# Designing a minibinder for a DUF4829 domain-containing protein

The target is a DUF4829 domain-containing protein from Romboutsia lituseburensis.

Target sequence: MLIFTFCVTVKSEGFGPIEDAEQVVREYFLLKNEKNVDKLSSLLVTNESLSSIEEQLKYLDKTSLIYIKEETNESILNAYLKNNQLINPQNLKVYKVNYEVSYNDSSPTRYKNGMYESWFFVVRKNNNSKWLIDINDIH

Starting binder sequence: QNEEEEKKEIEKILDLMFQLYQKNKDKASSKQLKRLRKLIKKAAKLYQKGASLEEVEAVFAEFLEVVKEIQ

Predicted complex (target, then binder):
Amino acid sequence: MLIFTFCVTVKSEGFGPIEDAEQVVREYFLLKNEKNVDKLSSLLVTNESLSSIEEQLKYLDKTSLIYIKEETNESILNAYLKNNQLINPQNLKVYKVNYEVSYNDSSPTRYKNGMYESWFFVVRKNNNSKWLIDINDIH
Amino acid sequence: QNEEEEKKEIEKILDLMFQLYQKNKDKASSKQLKRLRKLIKKAAKLYQKGASLEEVEAVFAEFLEVVKEIQ
């Protein structure tokens, strides 16, 4: 019976499978390992960083989310909002993310294996919009 | 309440472990780096499982011993 699939699709408008901003960050790492560029681009605020991501994927062996927590430091949140004045604070979630990256043997030396920490700024246009990552300086 | 405070203390330990890793990674040997990463992952796994502060502090003590070796 296909009713379950249809009901899930209808619910995604008001309550989607990636309604939680944190889950969008977790999905980013899964899709990076799958090297699924189309789905990755659907998680991003803009496609302007996509060429850099595509280059990273060329050399990526594995990336792993180590831990994630919501960032509560108002200075960090306010710095973002000052530069993104169309975003209301309730439509911004910031996560401090620690992750591990390994690159294949053909990678340029600037791509270093190791552990990294980045802030993930996750935004939506309004309460009814999906959460998207405003990507910056992520390995 | 007490669990919330322990959770926040564990998060501070994880933040500090990562800061120390970054500060020392260029000085450390390959073997030392693998040990630091392993200990960070162990602490992060304990955090995910809701482990006690005492359990994470034991991992952190081991981590600090490796950091001392690097100097």

All structures and binding effects described here are computed, and only experiments could confirm them.

## Step 1: Leu14 to Ile, Gln22 to Glu, Lys41 to Gln

On the binder's first helix, Leu14 rests against target Tyr67, and Gln22 hydrogen-bonds to the backbone of target Met115. On the second, Lys41 touches target Ile66 and Met115 and forms a salt bridge with Glu100.

The variant is predicted to bind much more weakly, so the starting design remains the parent. No reliable binding position emerges. Losing the positive charge opposite target Glu100 is one possible cause.

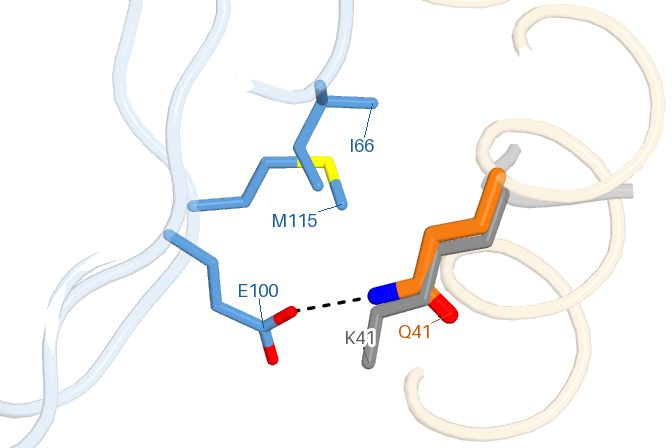
Lys41 to Gln near target Ile66, Glu100 and Met115, with the old side chain gray, the new one orange and target residues blue. Only one of the repeated predictions is pictured each time, with dashes for its possible hydrogen bonds; only those that persist from model to model count as bonds in the text.

## Step 2: Asp15 to Ser, Ala44 to Asn

Binder Asp15 forms salt bridges with target Lys69 and Lys96, while Ala44 lies against target Ile66.

The calculation disfavors the pair, and the parent stays. The variant's placement is uncertain, but serine cannot supply aspartate's charge, and polar asparagine may suit an isoleucine neighbor poorly.

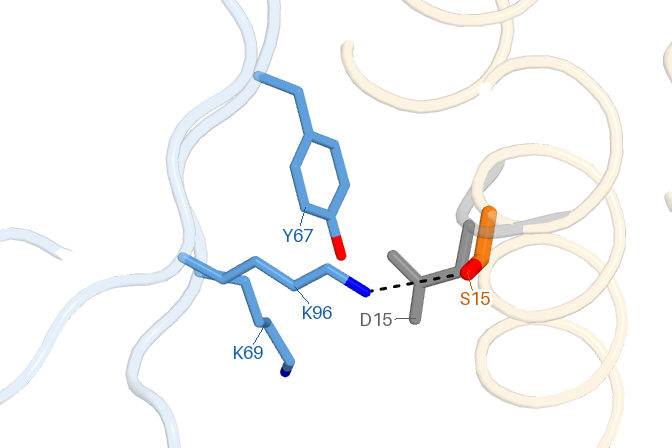
Asp15 to Ser, with target Tyr67, Lys69 and Lys96.

## Step 3: Leu14 to Gln, Tyr21 to Trp, Ala44 to Ser

Binder Leu14, Tyr21 and Ala44 contact target Tyr67, Met115 and Ile66, respectively.

A large predicted loss follows, and the mutations are dropped. The model cannot place this binder with confidence. Polar groups at 14 and 44 may weaken hydrophobic contact, or tryptophan may be too bulky.

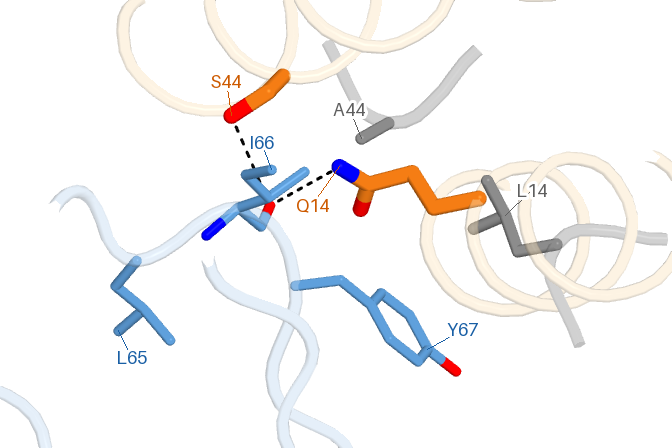
Ala44 to Ser and Leu14 to Gln, with target Leu65, Ile66 and Tyr67.

## Step 4: Leu14 to Tyr, Arg37 to Ala

Binder Leu14 touches target Tyr67. Arg37, on the second helix, pairs with target Glu100 and lies against Met115.

This variant is predicted to bind much more tightly and becomes the parent. Tyr14 keeps the contact with target Tyr67 and also reaches Asn98, to which it hydrogen-bonds. Ala37 only grazes target Met115, and binder Glu11 replaces Asp15 as the partner of target Lys69. Tyrosine's ring and hydroxyl plausibly suit this partly aromatic, partly polar patch, although removing the arginine may also help.

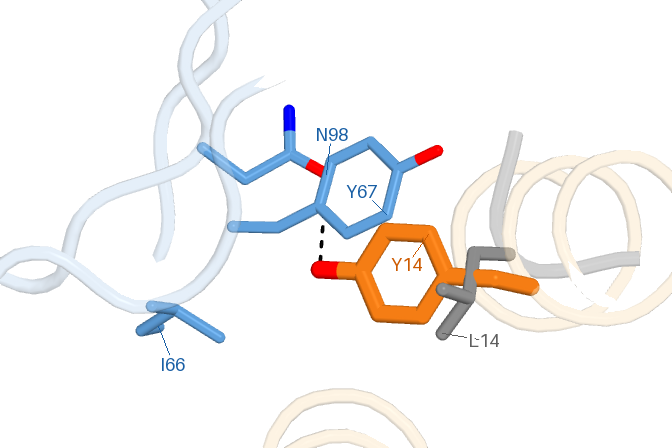
Leu14 to Tyr, with target Ile66, Tyr67 and Asn98.

## Step 5: Phe18 to Val, Gln22 to Phe

Binder Phe18 covers target Asn98, Met115, Tyr116 and Glu117. One turn along, Gln22 bonds to the backbone of target Met115.

By the model, binding becomes less likely, so the parent is kept. Val18 just brushes target Asn98 and Glu117, while Phe22 settles against Met115, Tyr116 and Glu117. Binder Asp15 loses its salt bridge to target Lys96. A ring at 22 apparently does not replace one at 18.

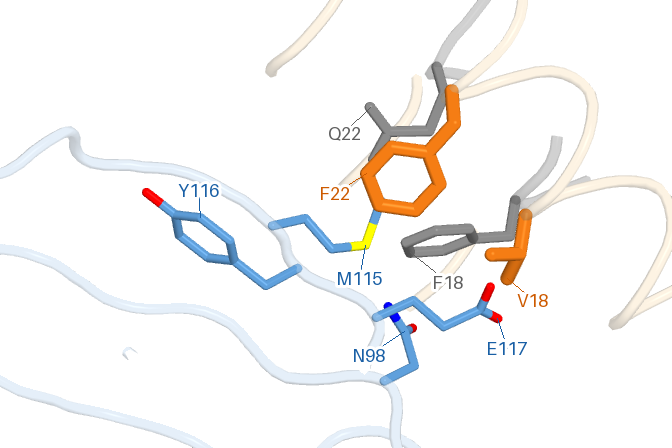
Phe18 to Val and Gln22 to Phe, with target Asn98, Met115, Tyr116 and Glu117.

## Step 6: Phe18 to His, Gln22 to Phe, Lys41 to His

Alongside binder Phe18 and Gln22, both in contact with target Met115, this step changes Lys41, which touches target Ile66 and pairs with Glu100.

The combination is strongly disfavored by the calculation and is discarded. No dependable complex is modelled. Histidine is more polar than phenylalanine and, unlike lysine, mostly uncharged, so either replacement could be costly.

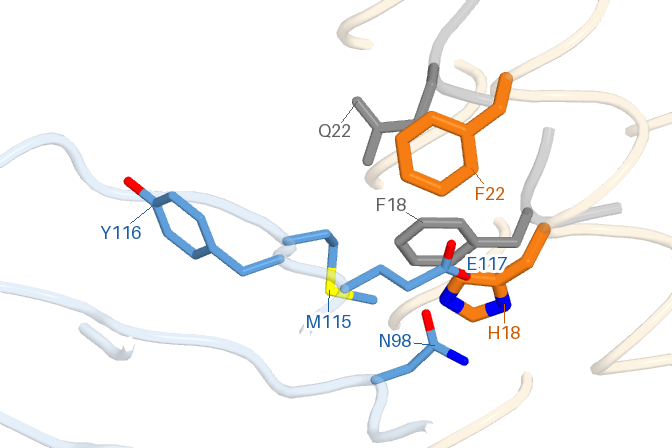
Phe18 to His and Gln22 to Phe, with target Asn98, Met115, Tyr116 and Glu117.

## Step 7: Lys41 to Leu, Ala44 to Ile

Binder Lys41 meets target Ile66 and Glu100, and Ala44 sits against target Ile66 and Tyr67.

Predicted binding is much weaker, leaving the parent unchanged. The docking is uncertain, but leucine cannot form the salt bridge, and branched isoleucine may crowd a space that fits alanine.

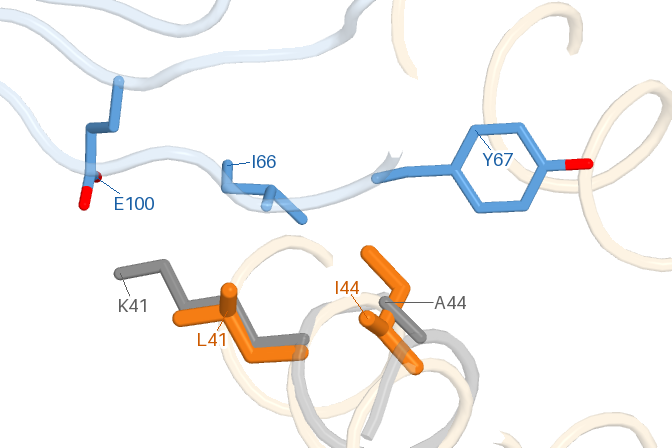
Lys41 to Leu and Ala44 to Ile, overlaid on the parent's pose, with target Ile66, Tyr67 and Glu100.

## Step 8: Glu11 to Ala, Phe18 to Trp, Gln22 to Arg

Binder Glu11 pairs with target Lys69, while Phe18 and Gln22 engage the strand carrying target Met115.

The model makes this variant far less likely to bind, and it is set aside. With no trustworthy arrangement to inspect, the missing acid and the enlarged ring both remain possible causes.

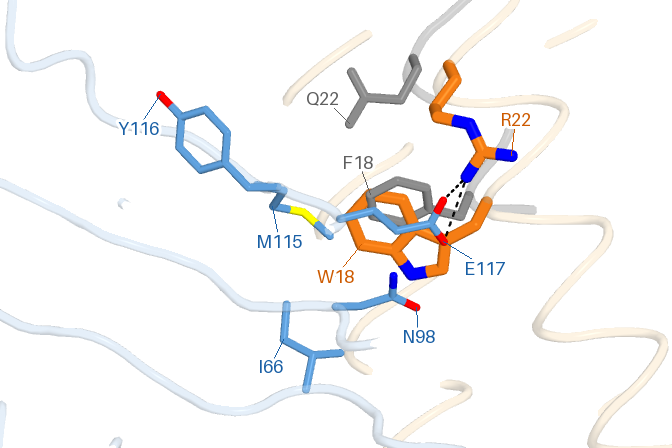
Phe18 to Trp and Gln22 to Arg, with target Asn98, Met115, Tyr116 and Glu117.

## Step 9: Ala44 to Met, Tyr47 to Leu

On the binder's second helix, Ala44 touches target Ile66 and Tyr67, and Tyr47 leans on that same tyrosine.

The result is a large predicted loss, and the parent stands. Met44 keeps alanine's partners, but Leu47 makes no lasting contact. Binder Tyr21 and Lys25 gain hydrogen bonds to the backbone of target Met115, while Glu11, Tyr14 and Lys41 lose packing against target Lys69, Asn98 and Ile66, respectively. The longer methionine may shift the helices.

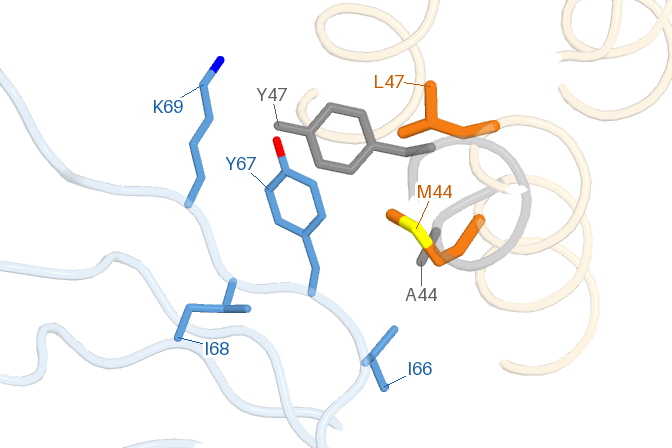
Ala44 to Met and Tyr47 to Leu, with target Ile66, Tyr67, Ile68 and Lys69.

## Step 10: Glu11 to Gln, Ile40 to Val, Tyr47 to Phe

Binder Glu11 pairs with target Lys69, Ile40 contacts target Met115, and Tyr47 contacts target Tyr67.

Conservative as they look, these mutations are predicted to weaken binding greatly and are not kept. The binder's position becomes uncertain. Glutamine lacks the charge for a salt bridge, and valine may fall short of the methionine.

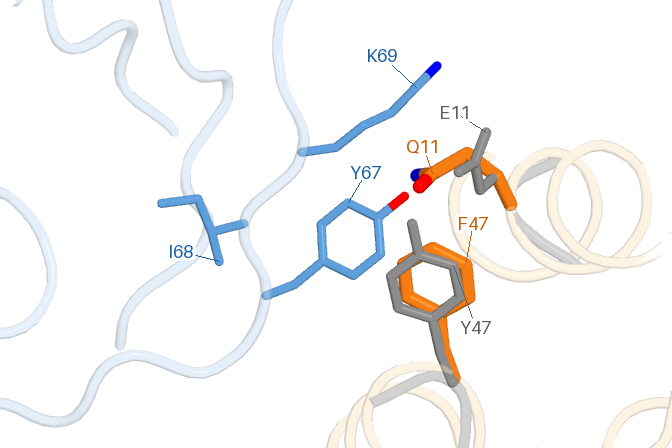
Glu11 to Gln and Tyr47 to Phe, overlaid on the parent's pose, with target Tyr67, Ile68 and Lys69.

## Step 11: Phe18 to Leu, Lys41 to Arg, Ala44 to Lys

Binder Phe18 spans target Asn98 and Met115 through Glu117, Lys41 meets target Ile66 and Glu100, and Ala44 adjoins target Ile66 and Tyr67.

The calculation strongly disfavors this set, so the parent remains. The binder docks differently, with none of the new residues consistently touching the target. Losing the ring at 18 or placing a long, charged chain at 44 could explain the move.

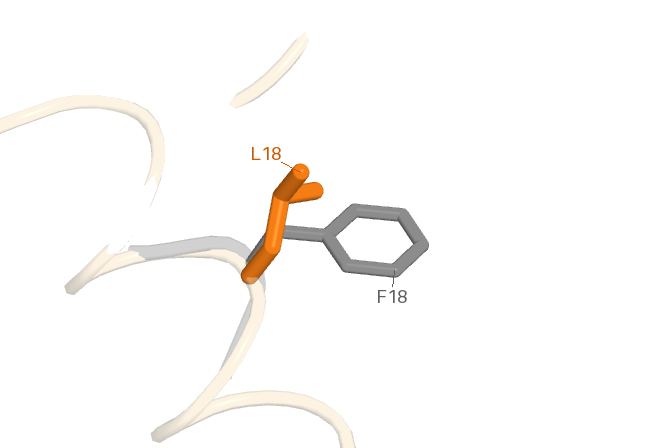
Phe18 to Leu, with the parent overlaid on the variant's pose and no target residue close enough to draw.

## Step 12: Tyr47 to Ala, Ala58 to Pro

Binder Tyr47 rests on target Tyr67. Ala58 lies on the third helix, clear of the target.

Together they give a predicted gain, and the variant becomes the parent. Ala47 touches target Tyr67 only lightly, binder Gln48 now lies against that ring, and Pro58 stays out of the interface. A large side chain at 47 thus seems unnecessary, but the contacts do not show which mutation helps.

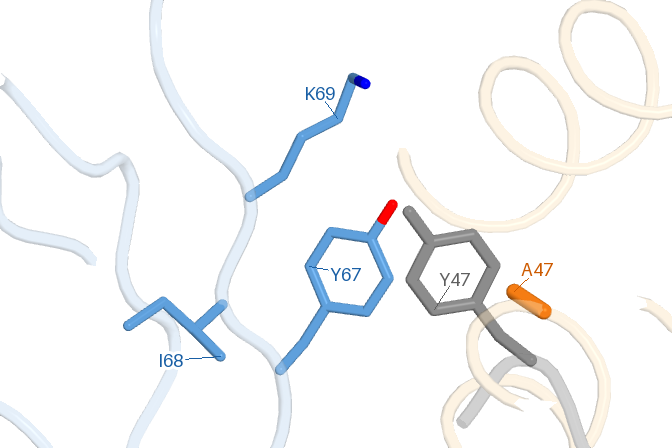
Tyr47 to Ala, with target Tyr67, Ile68 and Lys69.

## Step 13: Gln22 to Leu, Lys41 to Arg, Gln48 to Thr

Binder Gln22 bonds to the backbone of target Met115, Lys41 touches target Ile66 and Met115 while pairing with Glu100, and Gln48 contacts target Tyr67.

The variant is predicted to bind more tightly and is carried forward. Arg41 preserves the salt bridge, while Leu22 and Thr48 only skim the target. Binder Tyr21 now bonds to the backbone of target Met115, Gln19 hydrogen-bonds to target Glu117, and Ala47 settles against target Tyr67. The benefit may come from this rearrangement. Arg41 also appeared in step 11, where its companion mutations now seem the likelier problem.

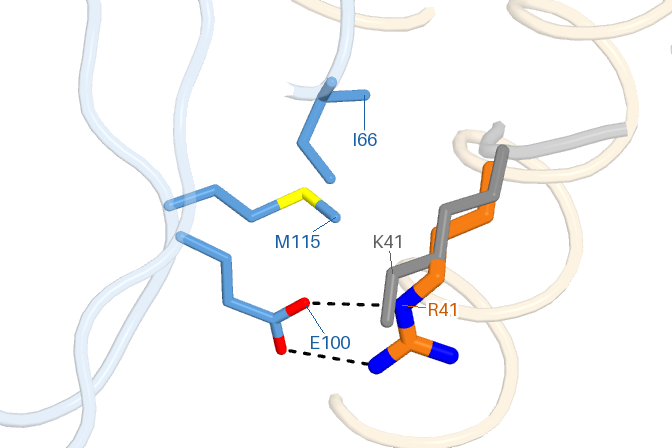
Lys41 to Arg, with target Ile66, Glu100 and Met115.

## Step 14: Lys49 to Asn, Glu55 to Gln, Phe60 to Tyr

Binder Lys49 is on the second helix, and Glu55 and Phe60 are on the third. None has a persistent target contact.

Predicted binding is essentially unchanged, and the parent is retained. The replacements also stay clear of the target.

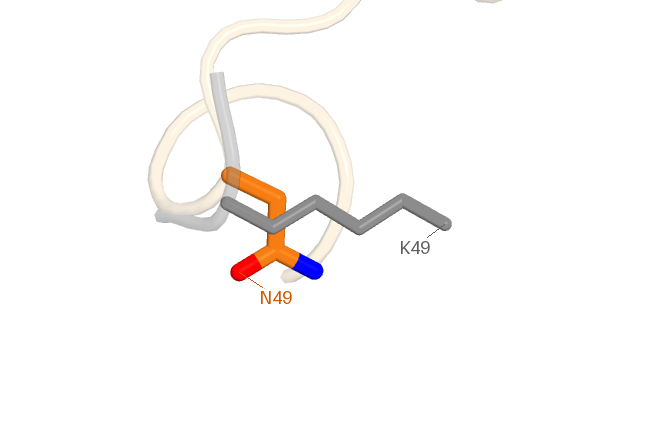
Lys49 to Asn, with no target residue close enough to draw.

## Step 15: Glu9 to Ala, Met17 to Gln, Lys49 to Asn

Binder Glu9 and Met17, on the first helix, make no regular contact with the target, and neither does Lys49.

The model finds binding far less likely, so the mutations are rejected. The new residues also lie outside the interface, and direct contacts do not explain the loss.

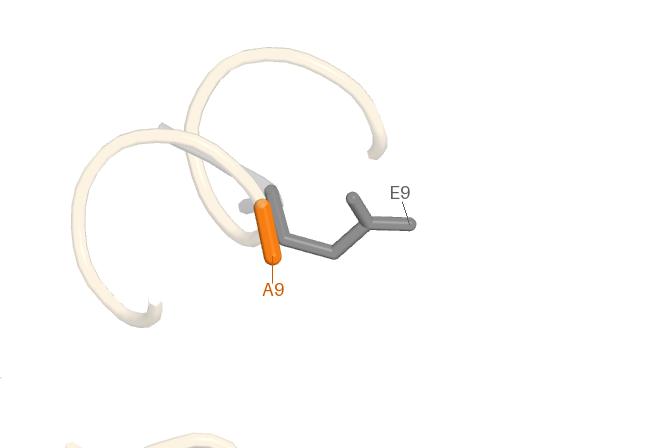
Glu9 to Ala, with no target residue close enough to draw.

## Step 16: Asn2 to Thr, Lys45 to Ala

Binder Asn2, at the start of the first helix, and Lys45, on the second, have no stable target partners.

The calculation rates the variant about level with the parent, which stays. Neither replacement gains a partner.

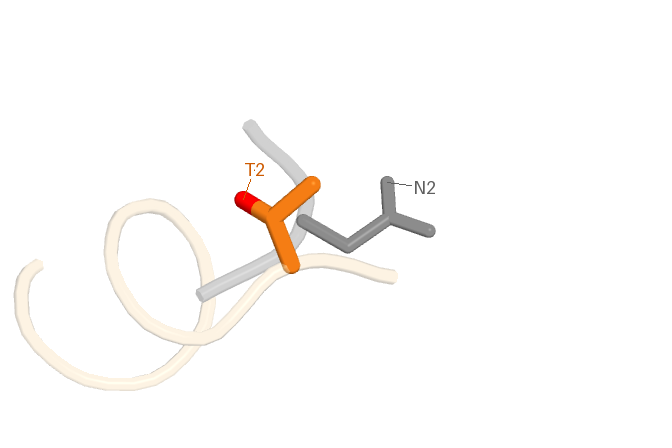
Asn2 to Thr, with no target residue close enough to draw.

## Step 17: Glu9 to Ala, Met17 to Gln

These two binder mutations outside the interface return, this time without Lys49 to Asn.

The predicted loss is again large, and the parent is kept. Neither new residue engages the target, but binder Asp15 loses its salt bridge to target Lys96. The pair is therefore sufficient for the loss. Met17 may support helix packing in a way that polar glutamine cannot, though neither mutation is tested alone.

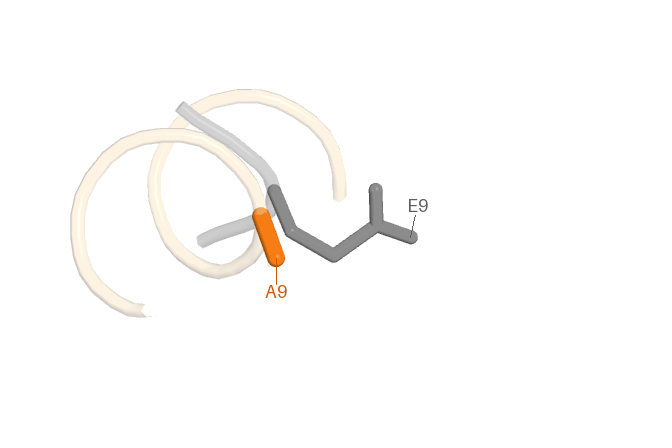
Glu9 to Ala, again with no target residue near enough to show.

## Step 18: Tyr21 to Gln, Leu22 to Asn, Arg41 to Asn

Binder Tyr21 lies against target Met115 and bonds to its backbone, Leu22 grazes target Met115 and Glu117, and Arg41 pairs with target Glu100.

This variant is predicted to bind much more weakly and is dropped. It adopts a different position, where none of the replacements holds a contact. Losing both the aromatic ring and the salt bridge probably undermines the original arrangement.

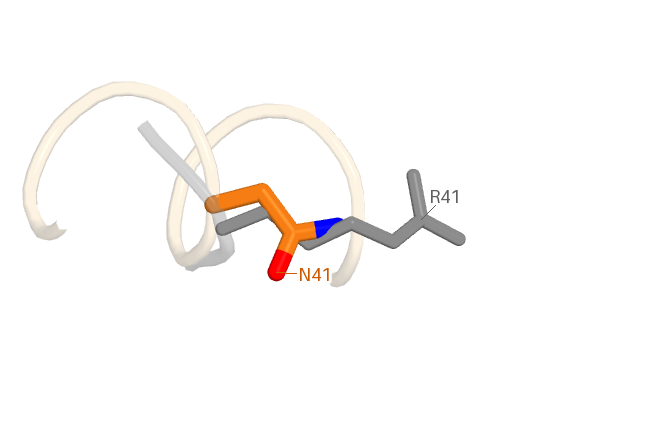
Arg41 to Asn, with the parent overlaid on the variant's pose and no target residue close enough to draw.

## The final design

The best design comes from step 13 and carries the mutations of steps 4, 12 and 13. Its interface is modelled with confidence, and it is predicted to bind much more tightly than the start.

Final sequence: QNEEEEKKEIEKIYDLMFQLYLKNKDKASSKQLKRLAKLIRKAAKLATKGASLEEVEPVFAEFLEVVKEIQ

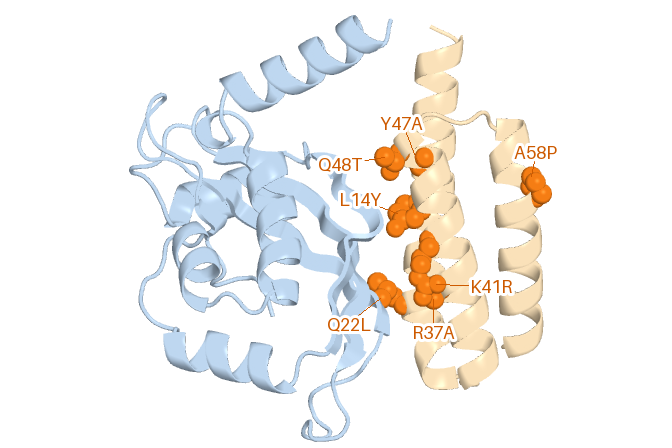
The final complex, with the target pale blue, the binder pale orange and side chains that differ from the start as orange spheres.

## What the predictions favor

Because mutations come in groups, each preference is an inference. Against the target's strands, the predictions favor aromatic residues on the binder's first helix: Tyr14 at target Tyr67 and Asn98, Phe18 across target Asn98 and Met115 through Glu117, and Tyr21 at target Met115. Binder Gln19 adds a hydrogen bond to target Glu117.

They also favor complementary charges, with binder Glu11 and Asp15 opposite target Lys69 and Lys96, and arginine or lysine at 41 opposite target Glu100. Asp15 does, however, lie near the like-charged target Glu117.

The second helix fits with nonpolar side chains, mostly small ones: Ala37 and Ile40 at target Met115, Ala44 at target Ile66 and Tyr67, and Ala47 at target Tyr67.

The calculations argue against replacing Phe18 or Tyr21, enlarging Ala44, or neutralizing positions 11, 15 and 41, since every variant that does so is disfavored. They also disfavor combining Glu9 to Ala with Met17 to Gln, even though neither binder position has a lasting contact with the target.